Client: My target is a bacterial oxidoreductase subunit: MTEIICAGFGGQGILTTGMMLIYAGMDQEKNVCWYPSYGSEMRGGTANCNVKISDGKIASPYCKNVDILFTMNGPAIDKFENSIKPGGYLFVNSSIVDDKRKYRKDIIVVKVPTMELAAKVENLKGTNIVMLGALVNATKIFEKEEFSNAMCKYFENKGKGKYNVKNVEAYEAGYNSIH

My starting minibinder is: QKERYFKVFLEFKDEDGEDVELQIKVNDKDVDFSDEKEFKKFYKKLAKKYGKDVKLFFELNLQ

Predicted structure:
């Protein structure tokens, strides 16, 4: 069982990020669950979703011990940092989160300059995809091509396959930023 | 060629206050749940029918 929370501002592709993750999980024949936060959370300008990926049955959509926290802004970190299990991952959008910010010492913090990397490949709308590339490399939740293939299928299914060259460039920029 | 669909689970309380779970099937191509406007429209329709506190969660499947 892998428990993932994706969070950020509305318009940062947070729900789409969760959808790409469950597409990739299903393509690897895993059971997948997606639970978006909707209602009062939309009024606050914060978007989030829970993702579960498992070889076994998923009995609950709620994340209790988060393995991976994908964040695109500071308020998302404020809300969810304490949900991460010891040894879990926190992804931080360092383009907008202050580099002096302190984090829990029992988690793996991965800082990704998503706007700078997206700009280098001329894909300014793909900052969530840059972060996903970093996530896949840092965590090894998927093989590099497993995730990119699922991502491309996702956008093709939505009639947006024409953006996939740029989507792959953003994904690889993030992936290659991790050593 | 198999097509993707969502099993959408609806959780709400009936007129007697008992917990009810329903499943509906939504083809992946019919609603883009990752689009906030489409999601909001879909949610509002279900909330009108089942109550404003209806909870939705999603399983992605092949058919």
């Amino acid at each position: 069982m892998t428990e993932i929370i994706c969070a950020g501002f509305g318009g940062q592709g947070i729900l789409t990020t969760g959808m790409m993750l469950i597409y990739a999980g299903m393509d690897q024949e895993k059971n997948v669950c997606w639970y978006p936060s909707y209602g009062s959370e939309m009024r606050g300008g914060t978007a989030n979703c829970n993702v579960k990926i498992s070889d076994g049955k998923i009995a609950s959509p709620y994340c209790k011990n988060v393995d991976i926290l994908f964040t695109m802004n500071g308020p998302a970190i404020d809300k969810f940092e304490n949900s991460i299990k010891p040894g879990g991952y926190l992804f931080v959008n360092s383009s907008i989160v202050d580099d002096k910010r302190k984090y829990r010492k029992d988690i793996i913090v991965v800082k990704v300059p998503t706007m700078e990397l997206a700009a280098k490949v001329e894909n300014l709308k793909g900052t969530n995809i840059v972060m996903l590339g970093a996530l896949v490399n840092a965590t090894k939740i998927f093989e590099k091509e497993e995730f990119s293939n699922a991502m491309c299928k996702y956008f093709e299914n939505k009639g947006k396959g024409k953006y996939n060259v740029k989507n792959v460039e953003a994904y690889e920029a993030g992936y290659n930023s991790i050593h | 060629q198999k097509e993707r669909y969502f099993k959408v689970f609806l959780e709400f309380k009936d007129e007697d206050g008992e917990d009810v779970e329903l499943q509906i099937k939504v083809n992946d191509k019919d609603v883009d749940f990752s689009d906030e406007k489409e999601f909001k429209k879909f949610y509002k329709k279900l909330a009108k029918k089942y109550g404003k506190d209806v909870k939705l969660f999603f399983e992605l499947n092949l058919q």

How does it sit?

Consultant: The binder's third strand pairs with a target strand, Phe58 making a backbone hydrogen bond to target Trp34. Binder Arg4, Phe6, Leu60 and Leu62 cover a target helix, a loop reaches target Tyr154 and Lys158, and the binder's helix rests against target Tyr38. All structures and outcomes here are computed predictions, unverified by measurement.

Client: The first step is F57W, where the third strand touches target Tyr35 and Pro61. What would you expect?

Consultant: Expect much stronger binding, probably. Trp57 keeps both contacts and adds target Cys33, perhaps fitting this surface better. This design becomes the reference, which the next step builds on.

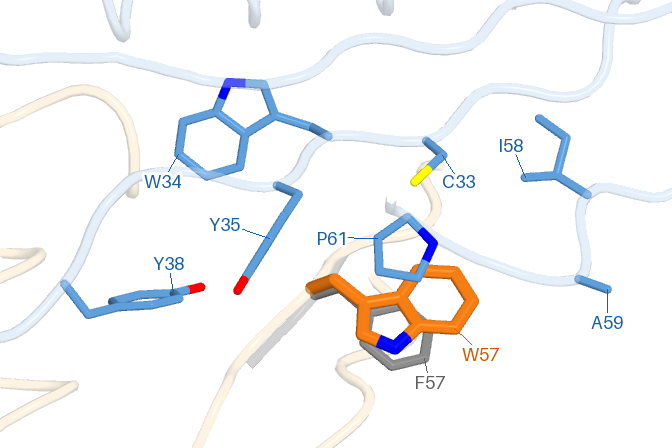
F57W near target Cys33, Tyr35 and Pro61, with the old side chain gray, the new one orange and target residues blue. Each close-up shows one of several predicted models, with close polar atoms joined by dashes; the text follows the consensus of the predictions, so the two can differ.

Client: Loop residue Ser34 touches target Thr16 and Met19 and hydrogen-bonds to Tyr154. Is S34G neutral?

Consultant: No, it's predicted to be beneficial. Gly34 trades those contacts for backbone hydrogen bonding with target Thr16, while binder Asp32 takes over the bond to target Tyr154. Glycine's flexibility may let the loop settle closer. The reference is now F57W/S34G.

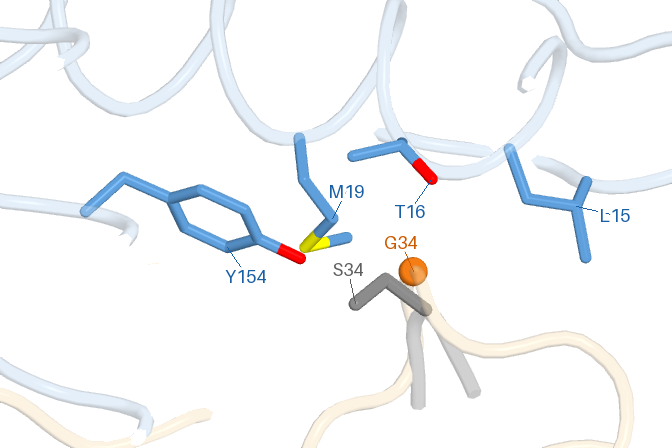
S34G beside target Thr16, Met19 and Tyr154.

Client: Lys40, on the binder's helix, only grazes target Tyr38 and Met42. Is K40A bad news?

Consultant: No, the prediction is neutral. Ala40 has no lasting target contact, and there is apparently little to lose. The reference stays.

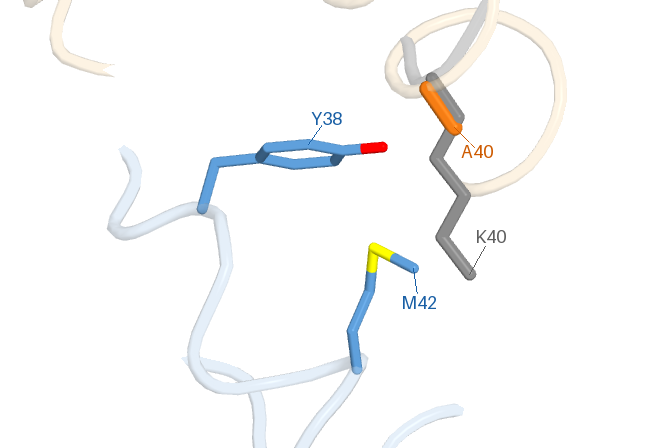
K40A near target Tyr38 and Met42.

Client: Asp35, in the loop, forms a salt bridge with target Lys160. Does D35N do anything?

Consultant: Not really, modelled binding is similar, so Asp35 stays. Asparagine merely brushes target Tyr154 and Lys160, suggesting that this charge pair is dispensable.

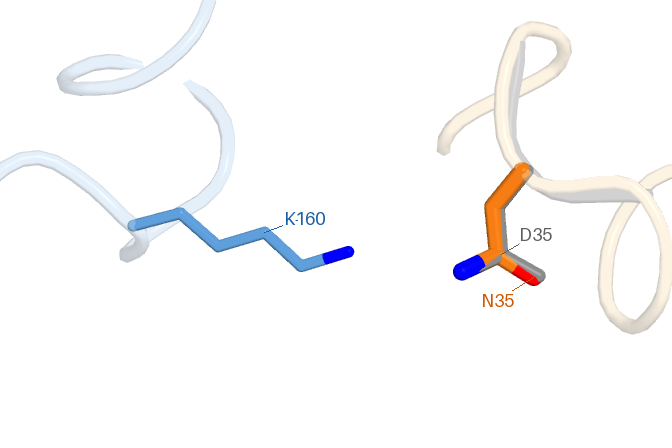
D35N near target Lys160.

Client: Phe6, on the first strand, leans on target Met19. Does F6Y help or hurt?

Consultant: Neither, as predicted here. Tyrosine keeps that contact, and its hydroxyl finds no evident partner. The reference keeps Phe6.

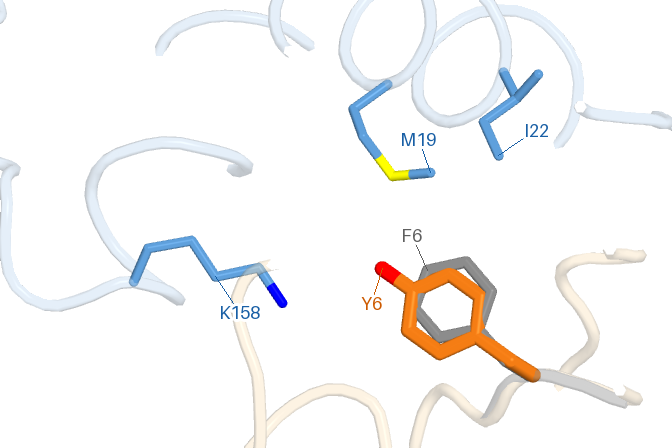
F6Y near target Met19, Ile22 and Lys158.

Client: Leu60, on the third strand, nestles against Ile22, Tyr23 and Met26 of the target helix. What should I expect from L60S?

Consultant: Expect much weaker binding, likely. Ser60 keeps target Met26 and gains a backbone hydrogen bond to Val32, but loses Ile22 and Tyr23. A small polar side chain probably leaves this hydrophobic patch poorly covered. Leu60 stays.

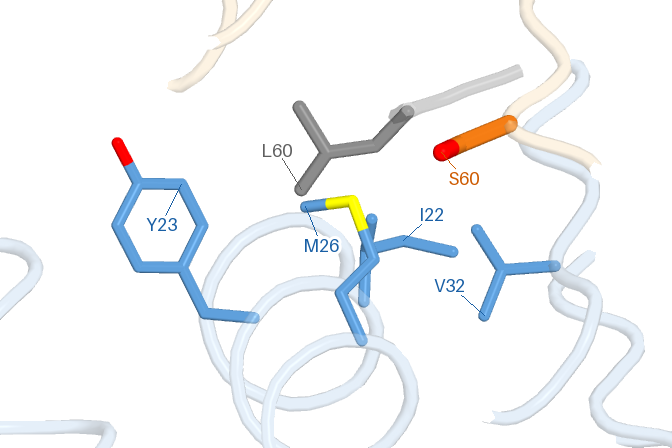
L60S with target Ile22, Tyr23, Met26 and Val32.

Client: The backbone of loop residue Val31 hydrogen-bonds to target Lys158. Is V31Y a neutral mutation?

Consultant: Yes, it's computed to be neutral and isn't carried forward. Tyr31 makes the same bond, which needs no particular side chain.

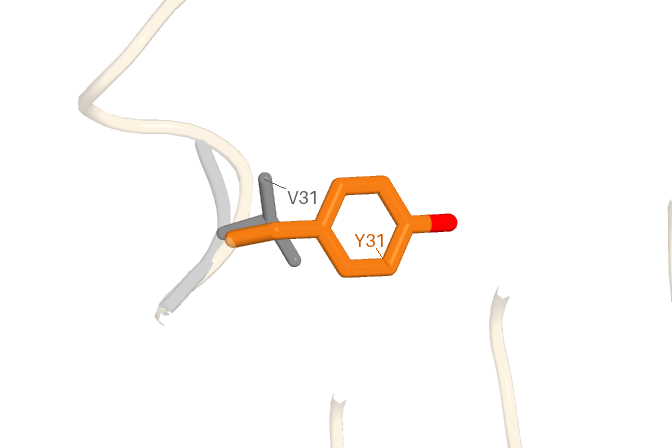
V31Y, with no target residue close enough to draw.

Client: Is L60V bad news, given that leucine's contacts with target Ile22, Tyr23 and Met26?

Consultant: Yes, predicted binding suffers badly, so the reference stands. Val60 touches target Met26 and Val32, bonding to the latter's backbone, and binder Arg4 loses its salt bridge to target Asp27. Valine is hydrophobic, but seems too short to reach target Ile22 and Tyr23.

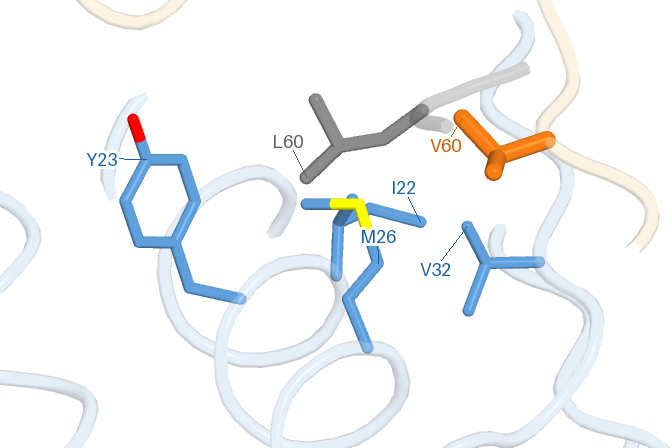
L60V with target Ile22, Tyr23, Met26 and Val32.

Client: Loop residue Asp28 touches and hydrogen-bonds to target Tyr23, and holds target Lys158 by a salt bridge and a backbone hydrogen bond. Does D28S do anything?

Consultant: Yes, it weakens predicted binding. Ser28 retains only the backbone bond, and binder Val31 loses its own bond to target Lys158. The carboxylate probably anchors the loop between two target helices. Asp28 stays.

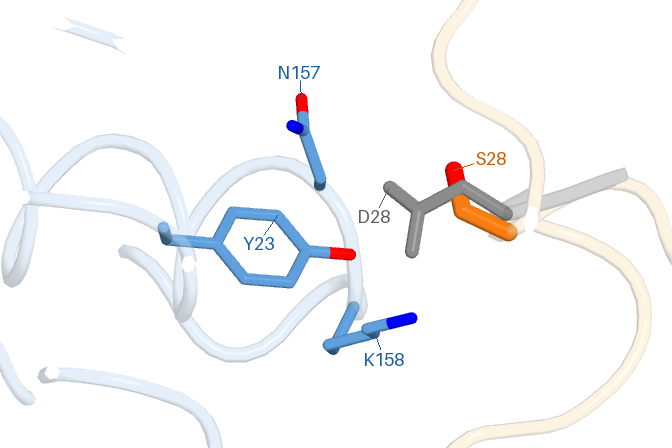
D28S near target Tyr23, Asn157 and Lys158.

Client: L60F puts a ring where leucine meets target Ile22, Tyr23 and Met26. Does it help or hurt?

Consultant: It hurts predicted binding greatly and is dropped. Phe60 keeps target Met26 and bonds to the Val32 backbone, but loses Ile22 and Tyr23. Binder Phe6 also shifts off target Met19. With smaller and larger replacements losing the same contacts, leucine's shape seems to be what matters.

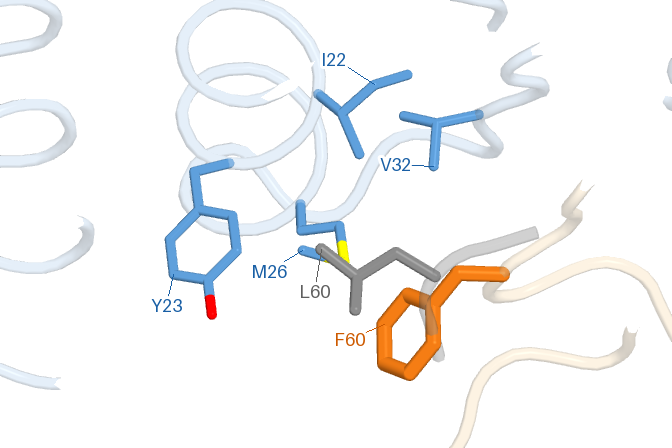
L60F with target Ile22, Tyr23, Met26 and Val32.

Client: In the reference, Trp57 lies against target Tyr35 and Pro61. What would W57I do?

Consultant: Expect roughly unchanged binding. Ile57 holds both contacts, so a large aromatic ring appears unnecessary. The original phenylalanine touches them too, and the contacts don't explain why it fares worse. Trp57 remains.

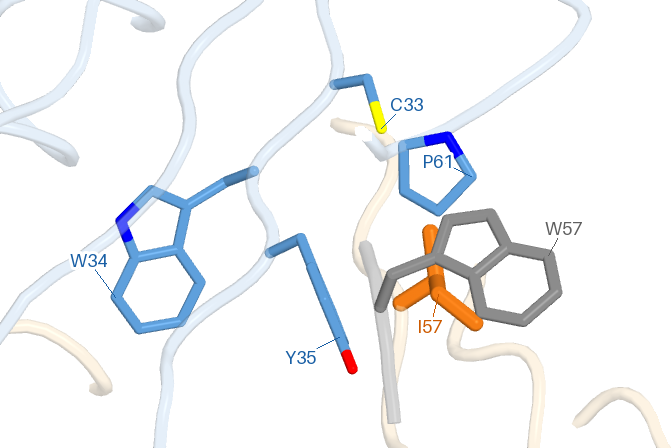
W57I near target Cys33, Tyr35 and Pro61.

Client: Arg4, on the first strand, touches target Tyr23 and Met26, pairs with Asp27 and sits near the similarly charged Lys153. Is R4I neutral?

Consultant: Yes, neutral in the predictions, so Arg4 stays. Ile4 still touches target Tyr23 and Met26. Losing the salt bridge may be offset by losing the repulsion.

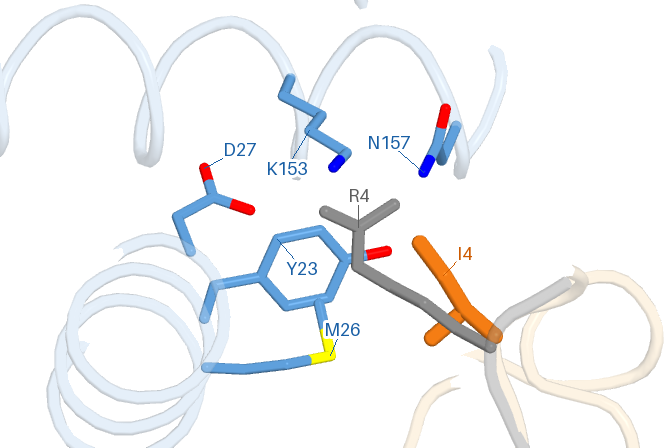
R4I near target Tyr23, Met26, Asp27 and Lys153.

Client: Is R4A bad news? It removes most of the side chain that reaches target Tyr23, Met26 and Asp27.

Consultant: No, expected binding is about the same, and the reference holds. Ala4 touches only target Met26, suggesting that arginine's other contacts add little overall.

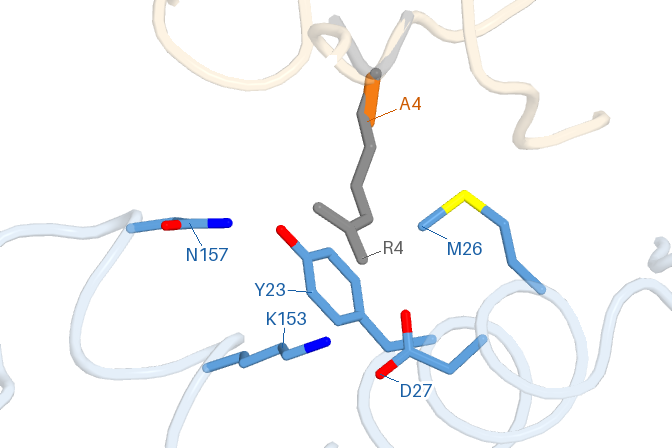
R4A near target Tyr23, Met26 and Asp27.

Client: R4K keeps the charge where arginine meets those same target residues. Does it do anything?

Consultant: Not really, it's modelled as neutral and isn't adopted. Lys4 touches target Tyr23 and Met26 and remains near Lys153, without the salt bridge. That suggests neither charge interaction counts for much.

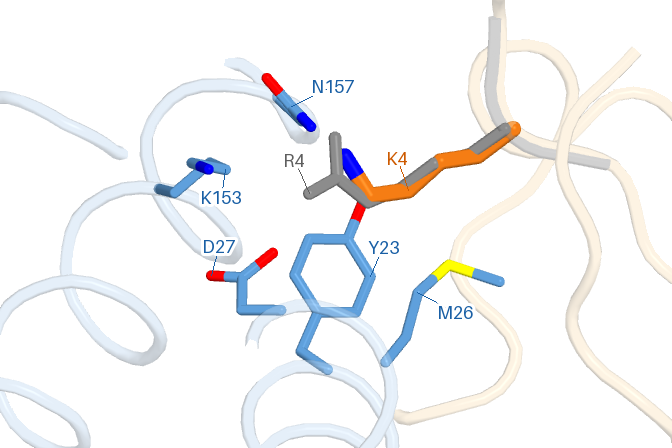
R4K near target Tyr23, Met26, Asp27 and Lys153.

Client: Glu36, on the binder's helix, touches target Gly10 and Leu15 and hydrogen-bonds to the Gly11 backbone. Does E36S help or hurt?

Consultant: Neither, by prediction, so Glu36 stays. Ser36 has no stable target contact, and binder Val31 and Gly34 lose their hydrogen bonds to the target. Binder Asp35 may compensate by bonding to the backbone of target Ile14 and Leu15.

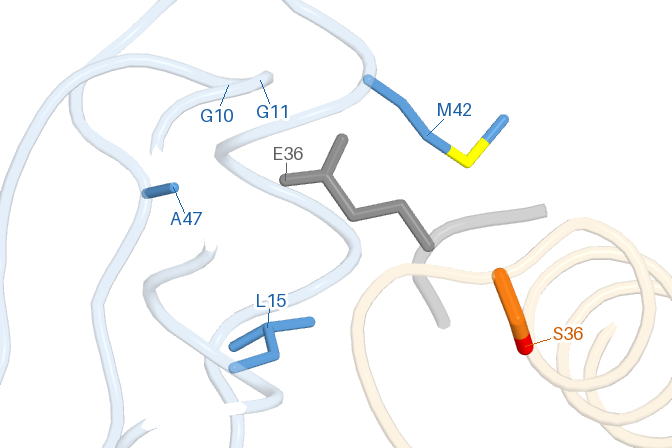
E36S near target Gly10, Gly11 and Leu15.

Client: Which design comes out best?

Consultant: F57W/S34G, with a confidently modelled interface and far better predicted binding than the start: QKERYFKVFLEFKDEDGEDVELQIKVNDKDVDFGDEKEFKKFYKKLAKKYGKDVKLWFELNLQ

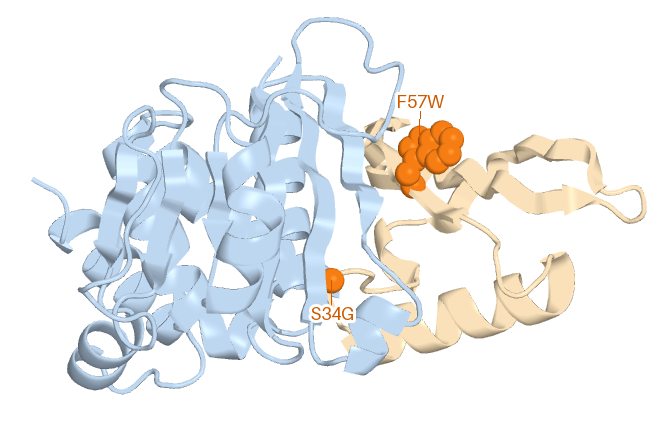
The final complex, with the target pale blue, the binder pale orange and the F57W/S34G changes as orange spheres.

Client: So what does this target want from a binder?

Consultant: The predictions favor a paired strand bearing well-fitted hydrophobic side chains: leucine at 60 against target Ile22, Tyr23 and Met26, and tryptophan or isoleucine at 57 against target Tyr35 and Pro61. Binder Phe33, Phe39 and Phe58 gather around target Trp34, though no mutation tests them.

In the binder's loop, they favor aspartate at 28, linking target Tyr23 and Lys158, and glycine at 34 beside target Thr16. Binder positions 4, 6, 31, 35, 36 and 40 tolerate the individual mutations tried, without gain. Avoid trading Asp28 for serine and, above all, Leu60 for serine, valine or phenylalanine: at that patch, hydrophobicity without the matching shape seems insufficient.